# Substitutions in a minibinder against 1,4-dihydroxy-2-naphthoyl-CoA hydrolase

The target was 1,4-dihydroxy-2-naphthoyl-CoA hydrolase.

Target sequence: MLLCRTVRFGDTDAAGVVHFARLLSWCHEAYEESLERYGIAAAAIFPGTAAERPAIALPIVHCSADFRRPLVCGDPLAIALEPLRIDPGCFELRYRFSSAGEPVAEGLTRHLAIDSRSRQRCSLPEPIQRWLEASALQGGIQPL

Starting binder: GRREIVLEAVVRNEPGVDAFLAVAEAIAALPEHGYPVTLEVDRDYDPETETITVIARITWNDDN

Folding the sequences together gives this model.
Amino acid sequence: MLLCRTVRFGDTDAAGVVHFARLLSWCHEAYEESLERYGIAAAAIFPGTAAERPAIALPIVHCSADFRRPLVCGDPLAIALEPLRIDPGCFELRYRFSSAGEPVAEGLTRHLAIDSRSRQRCSLPEPIQRWLEASALQGGIQPL
Amino acid sequence: GRREIVLEAVVRNEPGVDAFLAVAEAIAALPEHGYPVTLEVDRDYDPETETITVIARITWNDDN
Repeated sequence: MLLCRTVRFGDTDAAGVVHFARLLSWCHEAYEESLERYGIAAAAIFPGTAAERPAIALPIVHCSADFRRPLVCGDPLAIALEPLRIDPGCFELRYRFSSAGEPVAEGLTRHLAIDSRSRQRCSLPEPIQRWLEASALQGGIQPL
Repeated sequence: GRREIVLEAVVRNEPGVDAFLAVAEAIAALPEHGYPVTLEVDRDYDPETETITVIARITWNDDN
């Protein structure tokens, strides 16, 4: 899955370069967009205005980022997302960032399924399992 | 040389408390750094104490 945007003034700090923490926000935006394109509603996965929280939470338990050079307002940005199932209750997302065709950053998030009531590890929700299986097909994740 | 900053936040696992926000605020306050820069964040839940520990490691090279 590919997400494209332009670095905006609000993404930069007082020195005029992209704030380091912004990379993590972009990773999460790409993750959300991939789920949405597949047809998974945000309310099924993330807490929000719903009366009850989802039965299975998917917290991020590890993330990493490698930011190679500064980015500035107006730079083009492409984010390639690659989901990978690690085990029945865990998956990782890899993010590759490029600007004008050049690699500029990489990110990784690891997600763990937790039963919201018991607070214990459990299997991934079936929609997430299908989303991961779809990502294993040639060409990555496709819309429903 | 190689520079490293390690940030740790330990918070109670309570409604309205967000360990990720606490770490994000600390990351946003980081001083100027070189490139490339790497970040690793680990989150761990301890059910015995009902706490969440978040450790962030930020590293870069400093050419002097």

All structures and outcomes were predicted rather than measured, and may not reflect real binding.

## 1. Ile27Val + Leu39Asp + Glu40Leu

In the starting binder, helical Ile27 rested on target Ala21. On the second strand, Leu39 contacted target Phe20 and Leu24 and paired backbones with Ala65, while binder Glu40 grazed target Cys63 and Ser64. In predicted binding, these substitutions made the mutant far inferior to the starting design. It could not be placed reliably on the target. A carboxylate in the hydrophobic site of Leu39 was a plausible cause, although this substitution was not isolated.

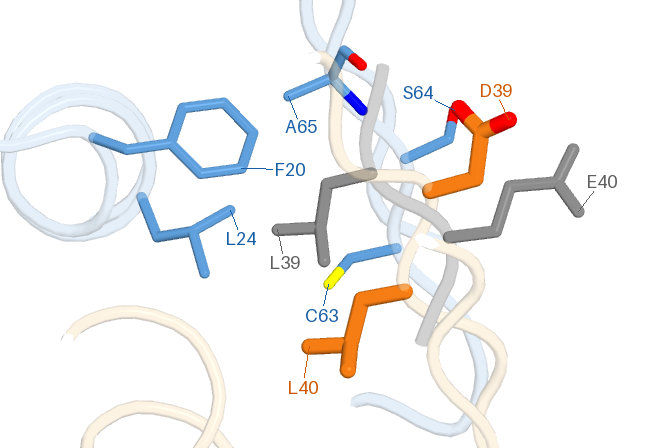
Leu39Asp + Glu40Leu laid onto the earlier pose, with old side chains gray, new ones orange, and target Phe20, Leu24, Cys63, Ser64 and Ala65 blue. Only one of the repeated predictions is pictured each time, with dashes for its possible hydrogen bonds; a bond that most other predictions lack is treated as absent in the text.

## 2. Ile27Leu

This substitution moved the branch point of the side chain facing target Ala21. The binder's modelled hold on the target was essentially unchanged, and Ile27 was retained. Leucine kept the Ala21 contact, suggesting that either isomer suited the site. New packing elsewhere, including binder Phe20 against target Leu24 and His28, brought no evident benefit.

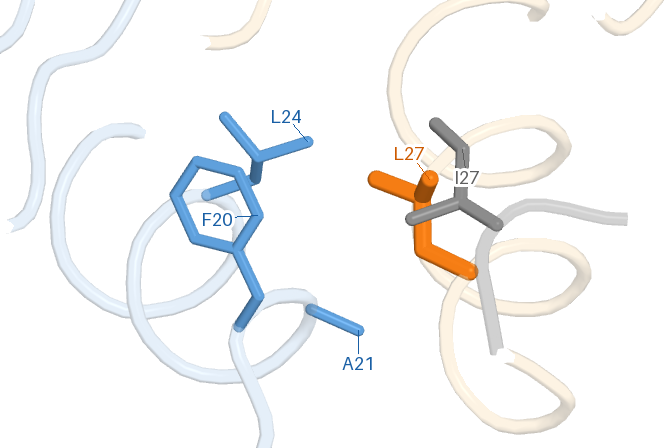
Ile27Leu beside target Phe20, Ala21 and Leu24.

## 3. Tyr35Glu

Tyr35, in a binder loop, lay against target Phe67, Arg68, Arg69 and Pro70. With glutamate there, the binder ranked below the running best in predicted binding. No dependable complex emerged. The broad aromatic ring probably supplied packing that a negative charge could not replace, even near arginines.

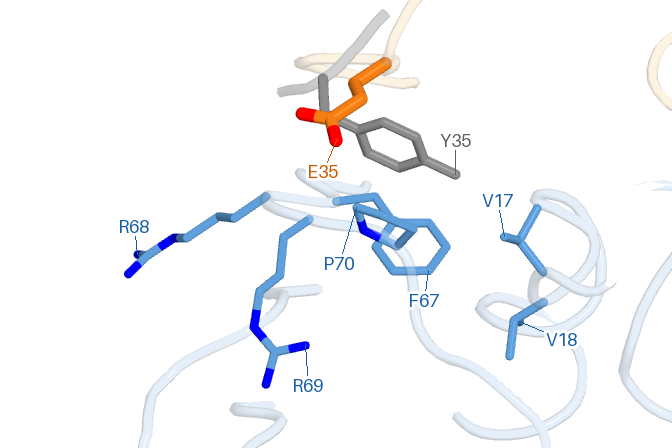
Tyr35Glu superimposed on the earlier pose, with target Phe67, Arg68, Arg69 and Pro70.

## 4. Asn13Met + Tyr35Glu + Val37Ile

Tyr35Glu was joined by substitutions at loop residue Asn13, which brushed target Arg119, and strand residue Val37, which contacted target Phe20 and Phe67 and paired backbones with the latter. This mutant was predicted to bind worse than the running best. Its position on the target was uncertain. Losing Tyr35 may have sufficed, leaving the other substitutions' effects unresolved.

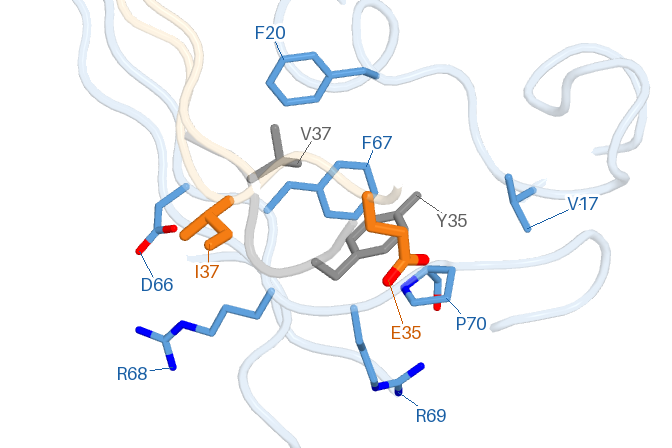
Tyr35Glu + Val37Ile laid onto the earlier pose, near target Phe20 and Asp66 through Pro70.

## 5. Glu32Asn

Binder loop residue Glu32 made only glancing contact with target Ala15. Computed binding after Glu32Asn was stronger, and this mutant became the running best. Asn32 hydrogen-bonded to target Asp13 and the Val18 backbone and rested against His19. Binder Leu30 and Tyr35 also gained hydrogen bonds to this target loop, although binder Leu39 lost contact with target Phe20. A shorter, neutral amide able to donate hydrogen bonds probably suited the acidic Asp13 better than another carboxylate did.

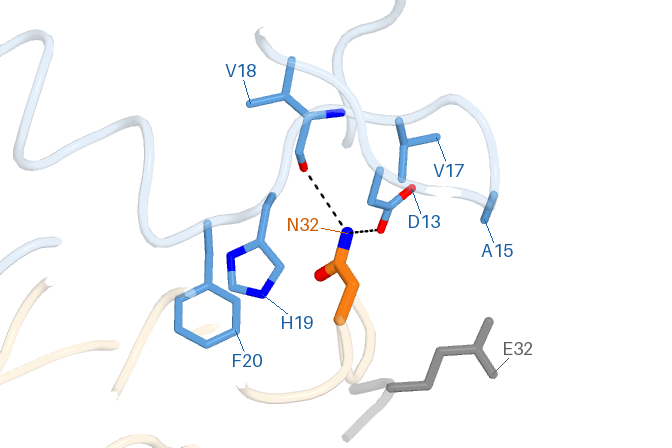
Glu32Asn with target Asp13, Ala15, Val18 and His19.

## 6. Asp42Tyr

Asp42, on the binder's second strand, hydrogen-bonded to target His62. Tyrosine made the mutant inferior to the running best in expected binding. The ring lay against His62 without the hydrogen bond, suggesting that a compact polar partner served this histidine better than aromatic bulk.

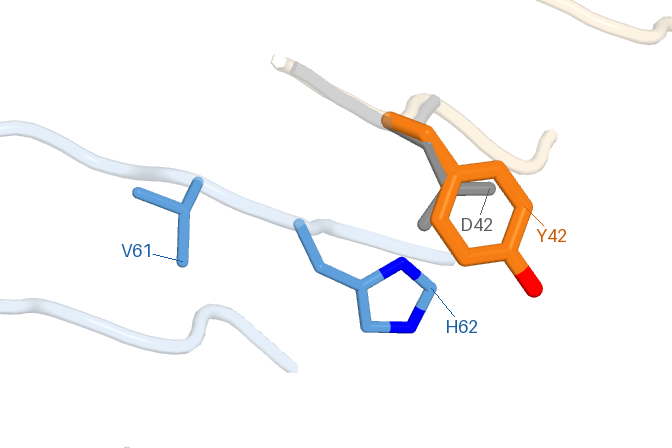
Asp42Tyr beside target Val61 and His62.

## 7. Asn13Ser

Binder Asn13, at the fringe of target Arg119, was shortened to serine. The predicted hold on the target stayed about the same, and the substitution was not kept. Serine formed a hydrogen bond to Arg119, but such a peripheral bond may have offered little over bonding to water.

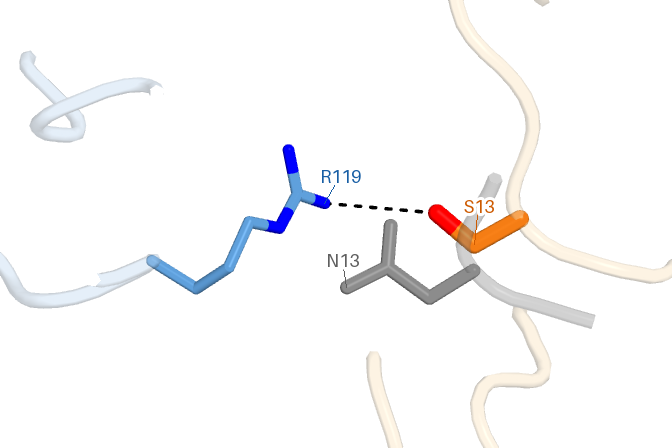
Asn13Ser beside target Arg119.

## 8. Pro31His + Asp42His + Ile58Trp

Binder loop residue Pro31 lightly touched target His19 and Phe20, binder Asp42 bonded to target His62, and Ile58, on the binder's third strand, contacted target Phe20. The mutant ranked far below the running best in predicted binding. No reliable arrangement was obtained. Crowding around target Phe20, a more flexible loop or loss of the aspartate could each have contributed.

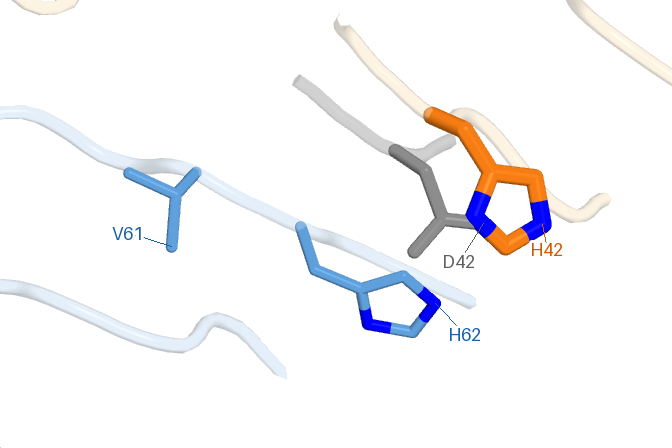
Asp42His with target Val61 and His62.

## 9. Ala29Gly + Gly34Gln + Arg43Leu

Neither Ala29 in the binder's helix nor Gly34 in the following loop consistently touched the target. Strand residue Arg43 lay against target Val61 and paired with its backbone. The mutant was predicted to bind far better and became the running best, carrying all three substitutions forward with Glu32Asn.

Leu43 preserved both Val61 interactions, while Gly29 and Gln34 still lacked persistent contacts. Binder Asp18 gained contacts with target Pro59 and Ile60, and the binder's Asn13 backbone bonded to target Arg119, although binder Val41 lost its packing against target Cys63. Leucine plausibly matched the hydrophobic valine better than arginine had, but the gain could not be assigned to one substitution.

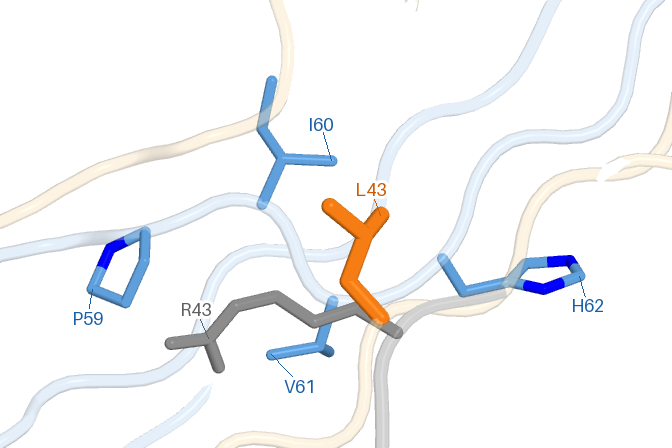
Arg43Leu alongside target Pro59, Ile60, Val61 and His62.

## 10. Gly16Glu + Leu21Glu + Asn32Gln

Binder loop residue Gly16 skirted target Pro47, Arg53, Ala57 and Ser116. The binder's helical Leu21 contacted target His28, and its Asn32 contacted target His19. Modelled binding after these substitutions was much weaker than for the running best. Gln32 kept the His19 contact and bonded to the target's Val18 backbone, but Glu16 found no lasting partner and Glu21 only grazed target Ser25 and His28. Lost leucine packing or lost glycine flexibility may have been responsible.

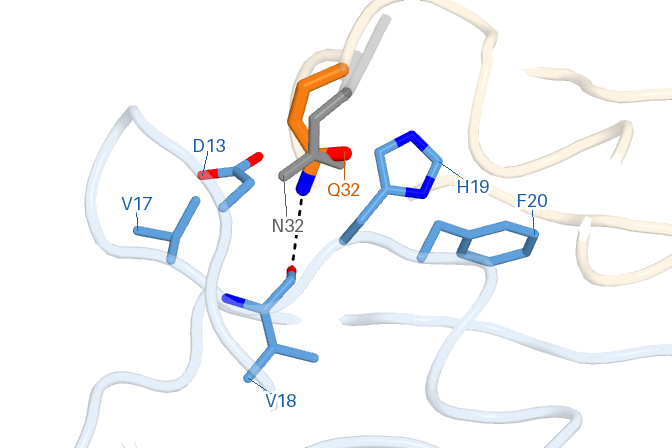
Asn32Gln with target Asp13, Val18 and His19.

## 11. Leu43Ala

This substitution truncated the binder leucine lying against target Val61. In predicted affinity, it left the mutant far inferior to the running best. Alanine still touched Val61 and paired with its backbone, so the local contacts did not explain the drop. Binder Asn13 and Pro15 lost interactions with target Arg119, as did binder Asp18 with target Pro59. Leucine's larger hydrophobic surface presumably helped seat the strand.

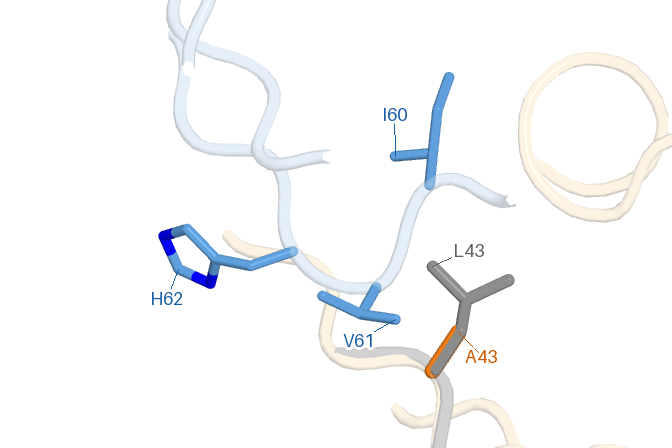
Leu43Ala beside target Ile60, Val61 and His62.

## 12. Leu21Phe + Val37Ala + Glu40Gln

Binder Leu21 contacted target His28, binder Val37 met target Phe20 and Phe67, and binder Glu40 now lay against target His62. With these substitutions, the computed hold on the target loosened greatly. Phe21 reached target Ser25 as well as His28, while Gln40 made only marginal contacts. Ala37 kept its backbone pairing and its contact with target Phe20 but no longer packed against Phe67. That lost packing was one plausible cause among the combined changes.

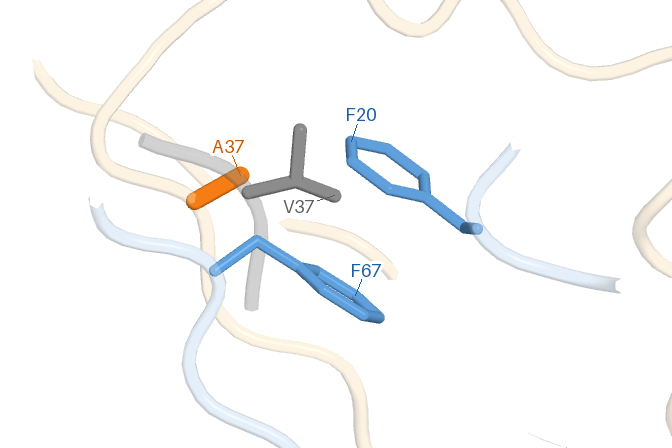
Val37Ala with target Phe20 and Phe67.

## 13. Phe20Tyr

The binder's own Phe20, on its helix, nestled against target Leu24, Ile60 and Cys63. With tyrosine, the mutant was predicted to rank alongside the running best, and phenylalanine was retained. Tyr20 kept these contacts, reached target His28 and Thr109, and hydrogen-bonded to the Leu24 backbone. The site apparently accommodated a hydroxyl, though the cost of removing it from water, or contacts lost at target Arg119 and Pro59, may have offset any gain.

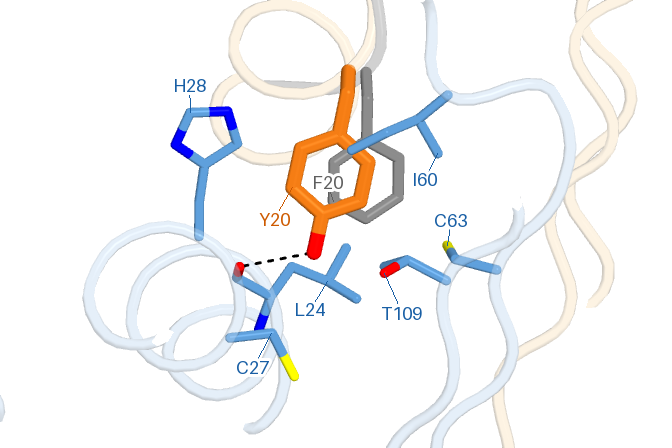
Phe20Tyr among target Leu24, His28, Ile60, Cys63 and Thr109.

## 14. Tyr45Trp

Tyr45, on the binder's second strand, contacted target Pro59, Val61 and Ile114. The tryptophan mutant was expected to bind worse than the running best. Trp45 kept Ile114 and reached target Arg119 but lost Pro59 and Val61, suggesting that the larger ring fitted this hydrophobic patch less well.

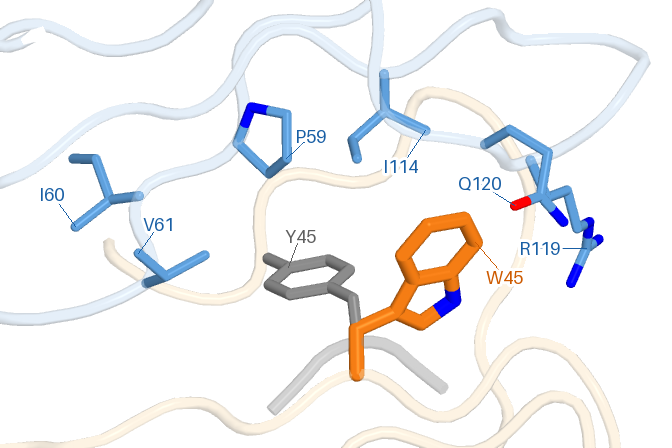
Tyr45Trp with target Pro59, Val61, Ile114 and Arg119.

## 15. Asn13Asp

Binder Asn13 hydrogen-bonded through its backbone to target Arg119. Predicted binding after Asn13Asp was about the same, and the running best stood. The new aspartate's backbone bonded to target Arg53 instead. Binder Pro15 lost its packing against target Arg119, and binder Asp18 exchanged target Pro59 and Ile60 for His28. This loop seemed able to change partners at little cost.

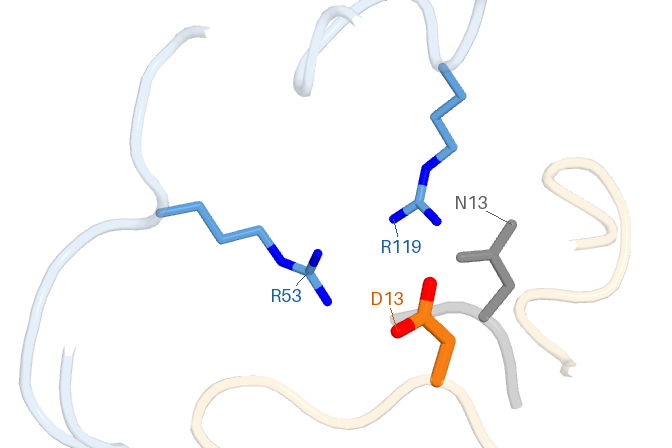
Asn13Asp with target Arg53 and Arg119.

## 16. Leu21Ile + Ala24Pro + Val41Phe

On the binder's helix, Leu21 and Ala24 contacted target His28 and Leu24, respectively. Strand residue Val41 bonded through its backbone to target His62 and Cys63. In modelled binding, the mutant was far inferior to the running best. Phe41 kept those bonds and added packing against Cys63, but Ile21 lost steady contact and Pro24 only brushed target Ala21 and Ser25. Proline, which lacks a backbone hydrogen-bond donor, may have distorted the helix, although it was not tested alone.

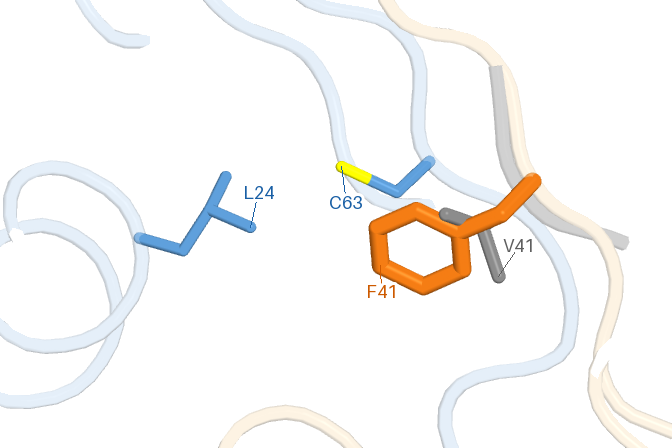
Val41Phe beside target Leu24 and Cys63.

## The final design and the target's preferences

The best design overall was mutant 9, carrying Ala29Gly + Glu32Asn + Gly34Gln + Arg43Leu. It was predicted to bind far better than the starting design, with a confidently modelled interface.

Final sequence: GRREIVLEAVVRNEPGVDAFLAVAEAIAGLPNHQYPVTLEVDLDYDPETETITVIARITWNDDN

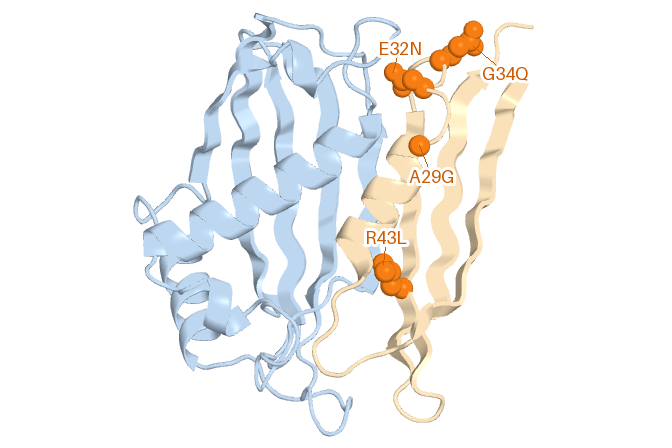
The final complex, with the target pale blue, the binder pale orange and side chains differing from the start as orange spheres.

The predictions favored a binder strand paired with target Val61 through Phe67 and bearing hydrophobic side chains at positions 37, 39, 43 and 45. Single substitutions supported leucine over alanine at 43, tyrosine over tryptophan at 45, and aspartate over tyrosine at 42, facing target His62. In the preceding binder loop, they supported a short neutral amide at 32, near target His19, and an aromatic ring at 35, against target Phe67 through Pro70.

The binder's helix covered target Leu24 and His28 with either phenylalanine or tyrosine at 20, alongside Leu21 and Ala24. Binder positions 13 and 27 tolerated conservative changes, and extra contacts alone did not ensure better predicted binding. The predictions argued against trimming Leu43, enlarging Asp42 or Tyr45, or placing glutamate at 32 or 35. Less certainly, because the substitutions came in combinations, they also disfavored charge at binder positions 21 and 39, a smaller side chain at 37, and proline within the helix.